The target is the ascorbate-specific PTS system EIIA component from Bacillaceae.

Target sequence: MKEIYFTEENVAFNVEAIDWEDAIYKSVALLKKNGLVNEHYAQEVVNNVKEYGPYIVLAPGIAIPHTRPENGALKVGMSLITLKRPVYFNDTSAPVKVLISFSATDSEKHLNIIKIIVKIVEKGLIDQISQINSLFDLNDLIRGEQP

Starting minibinder sequence: PNKMQKKYFKEIRKLGEKKLKKYKKLTKEQGKVMAKINAGGLTDKLDKELEKVLEGIDKILEHAYLYRRLEKMKDGKIFEKNAKKDIKQIKRDN

Predicted starting complex, target first:
């Protein structure tokens, strides 16, 4: 039975990132490669974090790089990366090892995608996802938690 | 930048400070809602609370985009014809 799952096209594991800016660029690069966002999308996310702080940190361990549709969203979709080492968005934030970036073309789709991400991580799965090294194990974990 | 542009940028900076205060309050509330969701799962009540917080943050980020466009114009190189509309929208929402 098909539910939410990822493919090789939108997942990368144990990604090396120098810092939080680099992590955003690497996560959003999967969206750009798949034609979901334009060339400016990642920098708009970075600019918003610099201006307003790390709004993309959804919960301890996970960030959801995204910005408004007018800032370069082309098609709806998401990507997932896990980091080899955590990144910090400021001196006092919890470390982040999972990034789920997304693109949404309007405000309704924007909220719906965030709710999907919340369902993926609502049962304390963030730490488990951060330790996964294969696409099969990731999809098995996510599918096992769907009713 | 001319005298009118300097006045607009000063005014926009003031509004940005108010938005940063609202942003901090909303991100704190997001943290509380997410902690409950992580502990006990997503309920209909928590779904509505999360939606309200996320919509508030999204509106603040919409203004951040408008603010950055106005900042680019202060260098005197580009004056966008929608700048007056953008300033009105920022003022209306504060």
């Amino acid at each position: 039975m098909k539910e939410i799952y990822f493919t090789e096209e939108n997942v990368a594991f144990n990604v090396e990132a120098i810092d939080w800016e680099d992590a955003i660029y690497k996560s959003v690069a999967l969206l750009k490669k798949n034609g979901l966002v334009n060339e400016h999308y990642a920098q708009e996310v970075v600019n918003n974090v610099k201006e307003y702080g790390p709004y993309i940190v959804l919960a301890p361990g996970i960030a959801i790089p995204h910005t408004r549709p007018e800032n370069g969203a082309l098609k709806v979709g998401m990507s997932l990366i896990t980091l080899k080492r955590p990144v910090y968005f400021n001196d006092t934030s919890a470390p982040v090892k999972v990034l789920i970036s997304f693109s949404a073309t309007d405000s309704e789709k924007h909220l719906n995608i965030i709710k999907i991400i919340v369902k993926i991580v609502e049962k304390g799965l963030i730490d488990q996802i951060s330790q996964i090294n294969s696409l099969f194990d990731l999809n098995d974990l996510i599918r096992g938690e769907q009713p | 930048p001319n005298k009118m542009q300097k006045k607009y940028f000063k005014e926009i900076r003031k509004l940005g400070e108010k938005k940063l205060k609202k942003y901090k309050k909303l991100t704190k509330e997001q943290g509380k809602v997410m902690a409950k969701i992580n502990a006990g799962g997503l309920t209909d009540k928590l779904d509505k609370e999360l939606e309200k917080v996320l919509e508030g943050i999204d509106k603040i980020l919409e203004h951040a985009y408008l603010y950055r466009r106005l900042e680019k114009m202060k260098d005197g190189k580009i004056f966008e014809k929608n700048a007056k509309k953008d300033i009105k929208q920022i003022k209306r929402d504060n």

All structures and changes in binding described here are computational predictions, and none has been checked by experiment.

## Mutant 1: Asn38Ile, Asp47Glu, Ala64Tyr

Together, Asn38Ile, Asp47Glu and Ala64Tyr leave the modelled interface about level with the starting design, which remains the reference. Ile38 trades a hydrogen bond to the backbone of target Gly124 for packing against target Val121, and Glu47 preserves the salt bridge to target Lys115. Tyr64 reaches the target's Glu51 as well as its Tyr52, but binder Ile60 and Arg68 lose contacts. Gains and losses may cancel.

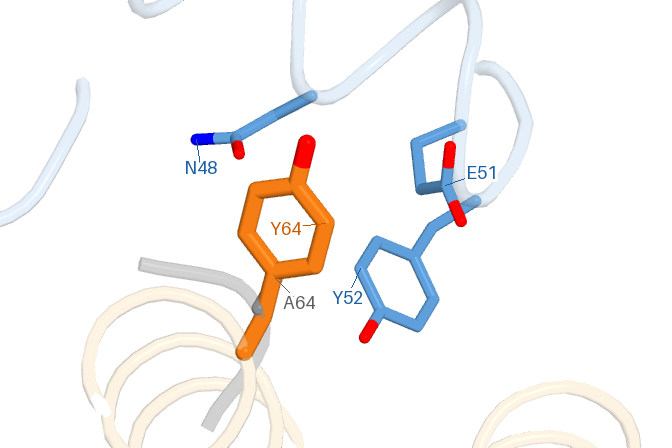
Ala64Tyr, with the old side chain gray, the new one orange, and target Asn48, Glu51 and Tyr52 blue. Throughout, dashed lines are the polar contacts of just the one model drawn; the text goes by what most predictions agree on, which may be fewer bonds.

## Mutant 2: Gly41Met

With Gly41Met, the modelled interface deteriorates. Gly41 sits in a binder loop and only grazes target Glu122, while the mutant cannot be placed reliably on the target. The loop may need glycine's small size or backbone freedom.

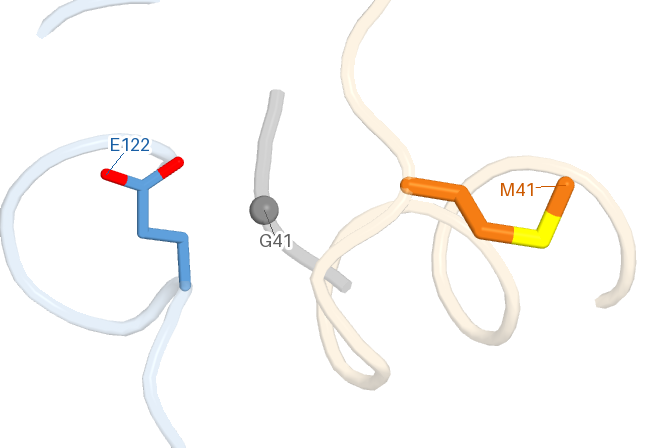
Gly41Met, overlaid on the reference pose, beside target Glu122.

## Mutant 3: Tyr65Ser

Tyr65Ser makes little difference to the modelled interface and is not kept. Tyr65, on the binder's second helix, brushes target Glu70 and Asn71, and serine brushes only Asn71. The ring seems to contribute little in this design.

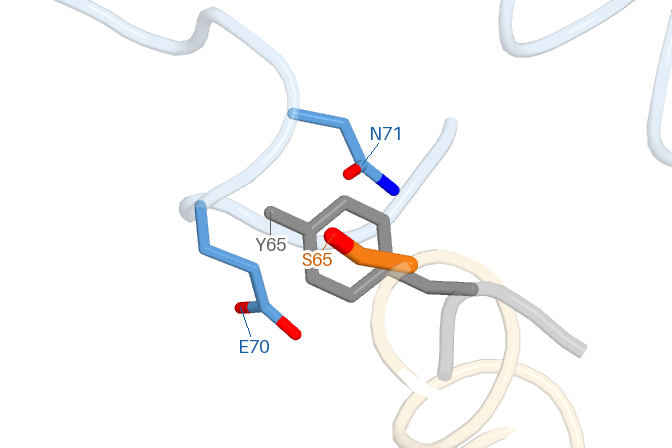
Tyr65Ser near target Glu70 and Asn71.

## Mutant 4: Met34Glu

Met34Glu causes the modelled interface to deteriorate. From the binder's first helix, Met34 rests against target Leu58 and Val118; glutamate yields no dependable binding pose. Burying a charge against these hydrophobic side chains is probably costly, since it must shed water without gaining a polar partner.

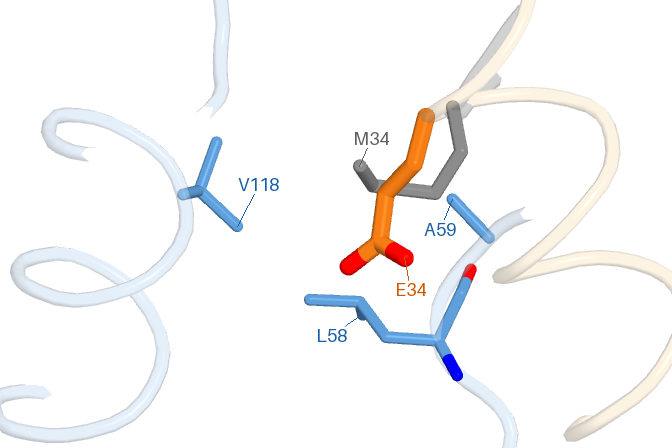
Met34Glu, overlaid on the reference pose, with target Leu58, Ala59 and Val118.

## Mutant 5: Glu51Trp

When the binder takes Glu51Trp, the modelled interface deteriorates. This second-helix glutamate lies against target Leu111 and forms a salt bridge with target Lys115. The mutant's placement is uncertain, so contacts cannot show whether the lost charge or the bulky ring is responsible.

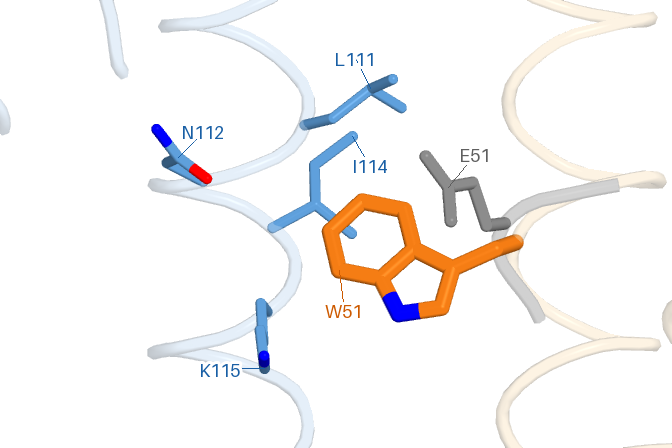
Binder Glu51Trp among target Leu111, Asn112, Ile114 and Lys115.

## Mutant 6: Gly41Tyr

The edit is Gly41Tyr, and the modelled interface deteriorates. Glycine's light touch on target Glu122 gives way to a poorly defined complex. As both methionine and tyrosine fare badly, this loop position may not tolerate large side chains.

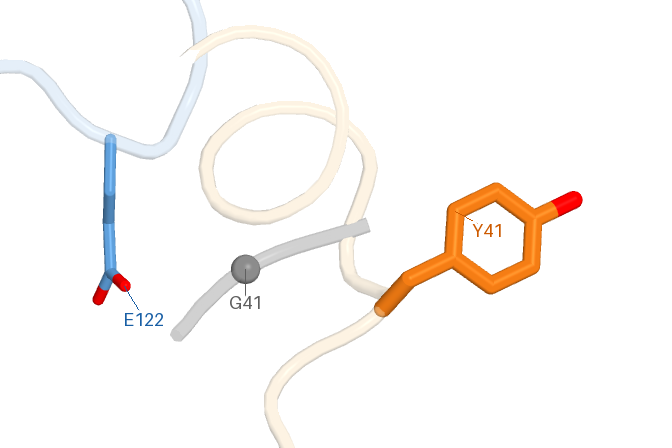
Gly41Tyr, overlaid on the reference pose, beside target Glu122.

## Mutant 7: Ile37Leu

After Ile37Leu, the modelled interface deteriorates. Ile37, on the binder's first helix, sits against target Val118 and Glu122, whereas the leucine mutant finds no convincing pose. The two residues share size and hydrophobicity, which suggests that the position of the side-chain branch matters.

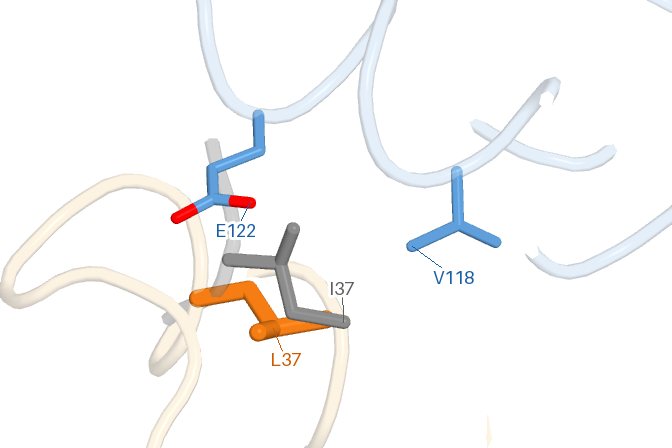
Ile37Leu with target Val118 and Glu122.

## Mutant 8: Leu61Gly

Leu61Gly makes the modelled interface deteriorate. Binder Leu61 nestles among target Asn48, Tyr52 and Tyr55, and without it the docking becomes unreliable. Glycine probably leaves a cavity, and its flexibility may also loosen the second helix.

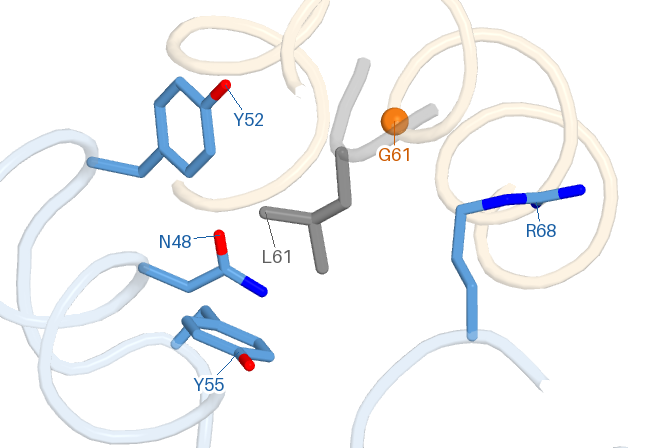
Leu61Gly with target Asn48, Tyr52, Tyr55 and Arg68.

## Mutant 9: Glu51Tyr

With Glu51Tyr in the binder, the modelled interface deteriorates. Glutamate meets target Leu111 and Lys115, but tyrosine, like tryptophan, gives no trustworthy complex. A rigid aromatic ring may fit poorly here.

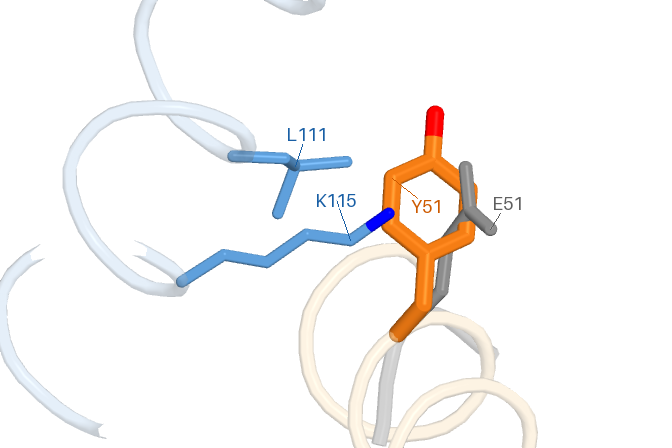
Binder Glu51Tyr near target Leu111 and Lys115.

## Mutant 10: Gly16Arg

Gly16Arg improves the modelled interface greatly, and this mutant becomes the reference. Gly16, on the binder's first helix, has no lasting target contact, while arginine forms a salt bridge with target Glu51. Elsewhere, binder Tyr65 settles against target Glu70, and binder Tyr23 loses its hydrogen bond to the backbone of target Tyr52. The new charge pair is the likeliest cause, though replacing glycine may also steady the helix.

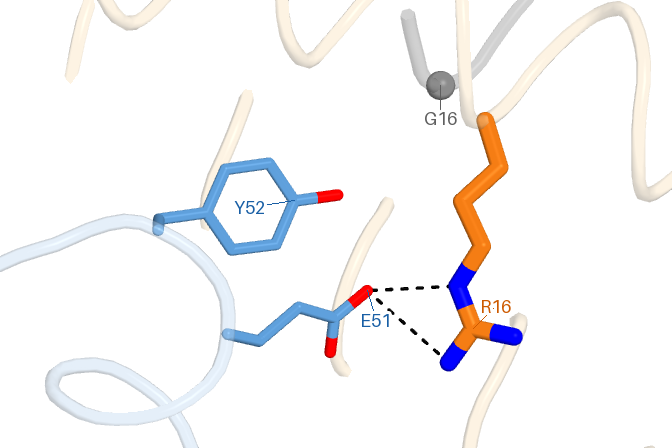
Gly16Arg with target Glu51 and Tyr52.

## Mutant 11: Asn38Trp, Leu42Asn, Leu50Tyr

Under Asn38Trp, Leu42Asn and Leu50Tyr combined, the modelled interface deteriorates sharply. In the reference, Asn38 skims target Val121, the loop backbone at Leu42 hydrogen-bonds to target Glu122, and Leu50 leans on target Val118. The mutant has no reliable pose. Two added rings may crowd this patch, but no single edit can be blamed.

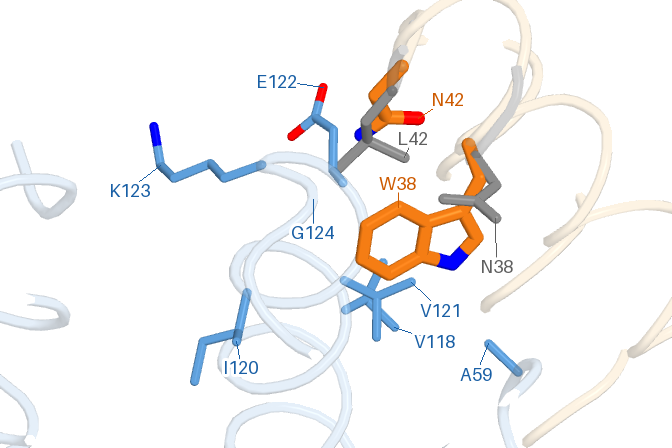
Asn38Trp and Leu42Asn, overlaid on the reference pose, near target Val118, Val121 and Glu122.

## Mutant 12: Met34Trp

Met34Trp brings a large deterioration in the modelled interface. Methionine now touches target Leu58, Val118 and Val121; tryptophan keeps only Val121 and adds target Ala59. Binder Ile37, Asp47 and Leu54 also lose interactions with target Val118, Lys115 and Ile114, respectively, although binder Leu42 and Glu51 gain some packing. The ring appears to disturb a fit that slender, flexible methionine allows.

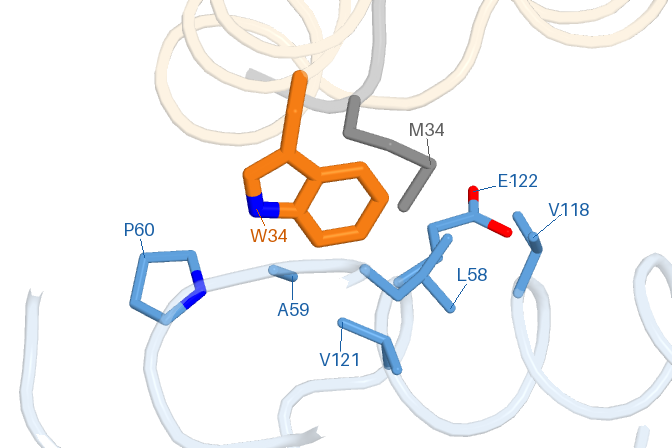
Met34Trp among target Leu58, Ala59, Val118 and Val121.

## Mutant 13: Glu62Tyr

With Glu62Tyr, the modelled interface improves, and the edit joins Gly16Arg in the reference. The binder's second-helix glutamate lies against target Arg68 but brings its negative charge close to target Glu70. Tyrosine packs against both, plausibly replacing repulsion with useful contact.

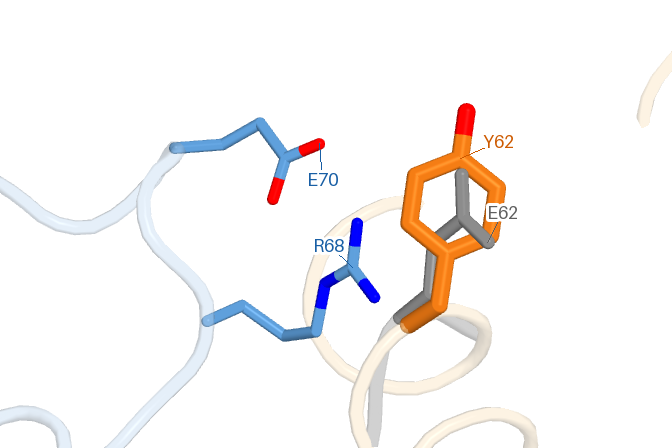
Glu62Tyr with target Arg68 and Glu70.

## Mutant 14: Leu20Lys

Leu20Lys leaves the modelled interface essentially unchanged, so the reference stands. On the binder's first helix, leucine rests on target Tyr52, while lysine lies against target Glu51 instead. One contact seems to substitute for the other.

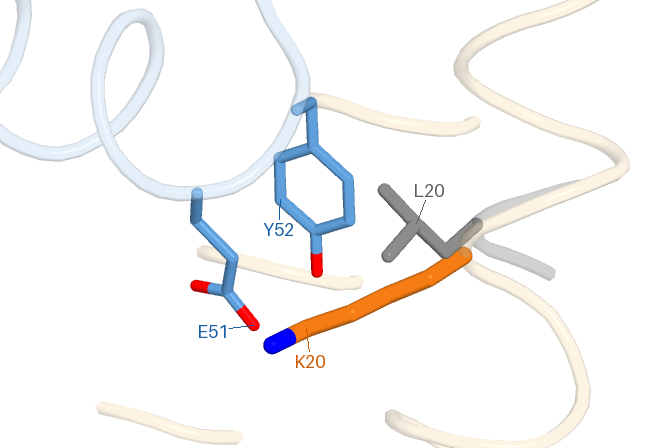
Leu20Lys near target Glu51 and Tyr52.

## Mutant 15: Glu55Asp

After Glu55Asp, the modelled interface holds steady, and the edit is set aside. Binder Glu55, on the second helix, only just reaches target Leu111, and the shorter aspartate has no consistent partner. The charge is preserved, and there is apparently little contact to lose.

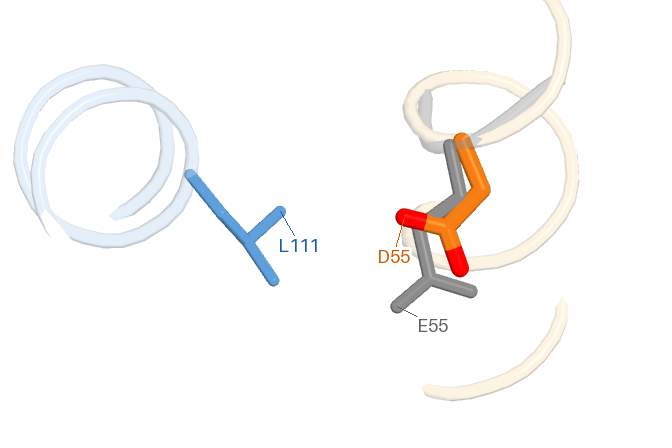
Glu55Asp beside target Leu111.

## Mutant 16: Glu51Arg

The binder edit Glu51Arg leaves the modelled interface about the same and is not retained. A salt bridge to target Lys115 gives way to two neighbouring positive charges, so the contacts do not explain the tolerance. It suggests that tryptophan and tyrosine suffer more from shape than from lost charge, although they are compared with an earlier reference.

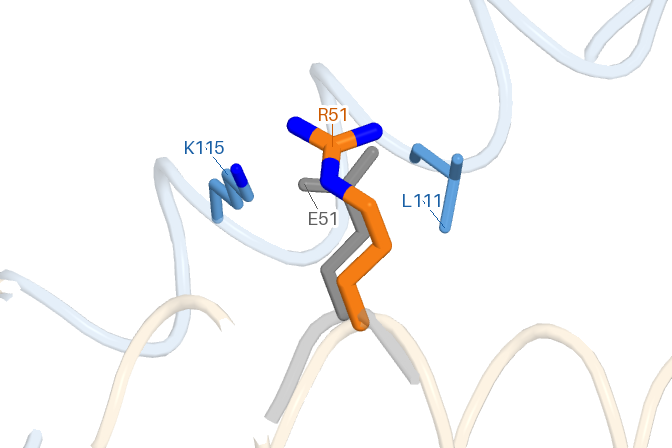
Binder Glu51Arg with target Leu111 and Lys115.

## Mutant 17: Tyr65Leu

With Tyr65Leu, the modelled interface deteriorates. Both side chains lie against target Glu70, so the contacts offer no clear reason. Serine is tolerated in the starting design, where Tyr65 hardly meets the target; the ring may matter more now that it packs there.

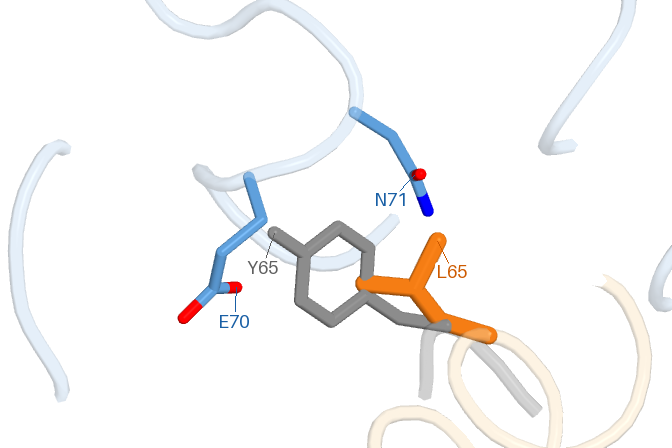
Tyr65Leu near target Glu70 and Asn71.

## Mutant 18: Tyr23Met, Asn38Ile, Glu55Arg

Tyr23Met, Asn38Ile and Glu55Arg together improve the modelled interface, and all enter the reference. Met23 keeps the packing against target Tyr52 and Tyr55 but gives up a hydrogen bond to the backbone of target Gly53. Ile38 turns a glancing contact with target Val121 into hydrophobic packing. Arg55 replaces a faint touch on target Leu111 with a salt bridge to target Glu108. Either new contact could help, but none of these edits is tested alone.

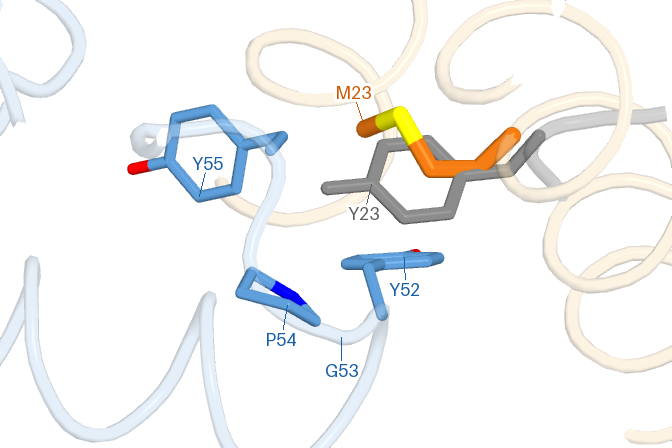
Tyr23Met with target Tyr52, Gly53, Pro54 and Tyr55.

## What the predictions favor

The best design is mutant 18, which carries Gly16Arg, Tyr23Met, Asn38Ile, Glu55Arg and Glu62Tyr. Its modelled interface is confidently placed and greatly improved over the start.

Final sequence: PNKMQKKYFKEIRKLREKKLKKMKKLTKEQGKVMAKIIAGGLTDKLDKELEKVLRGIDKILYHAYLYRRLEKMKDGKIFEKNAKKDIKQIKRDN

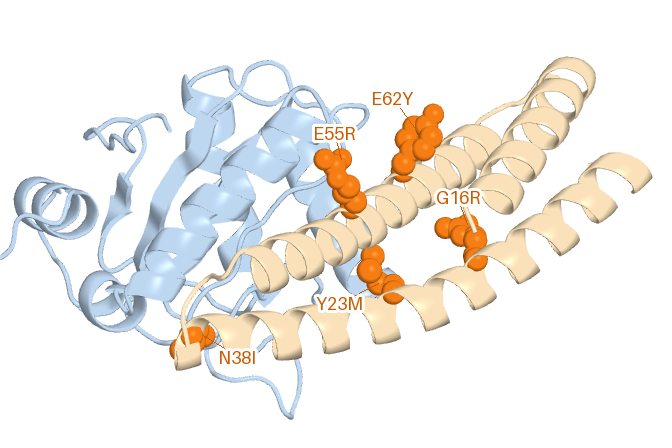
The final complex, with the target pale blue, the binder pale orange, and side chains that differ from the start as orange spheres.

The predictions favor a binder that covers two hydrophobic areas. Around target Tyr52 and Tyr55, binder Leu61 appears important, accompanied by Leu20, Met23, Ile57 and Ile60. Around target Leu58, Val118 and Val121, the preference is for flexible Met34 and branched Ile37 on the binder, with Ile38 and Leu50 alongside.

At the polar edges, the clearest gain comes from binder Arg16 facing target Glu51. Binder Arg55 and Arg68 also meet acidic residues, while binder Asp47 and Glu51 pair with target Lys115, and binder Asp58 with target Arg68. Not every pair seems essential, since binder position 51 tolerates a charge reversal. Near target Glu70, tyrosine is favored at binder positions 62 and 65.

On the binder, the predictions argue against a negative charge or bulky ring at 34, leucine at 37 or 65, large side chains at 41, aromatics at 51, glycine at 61 and glutamate at 62.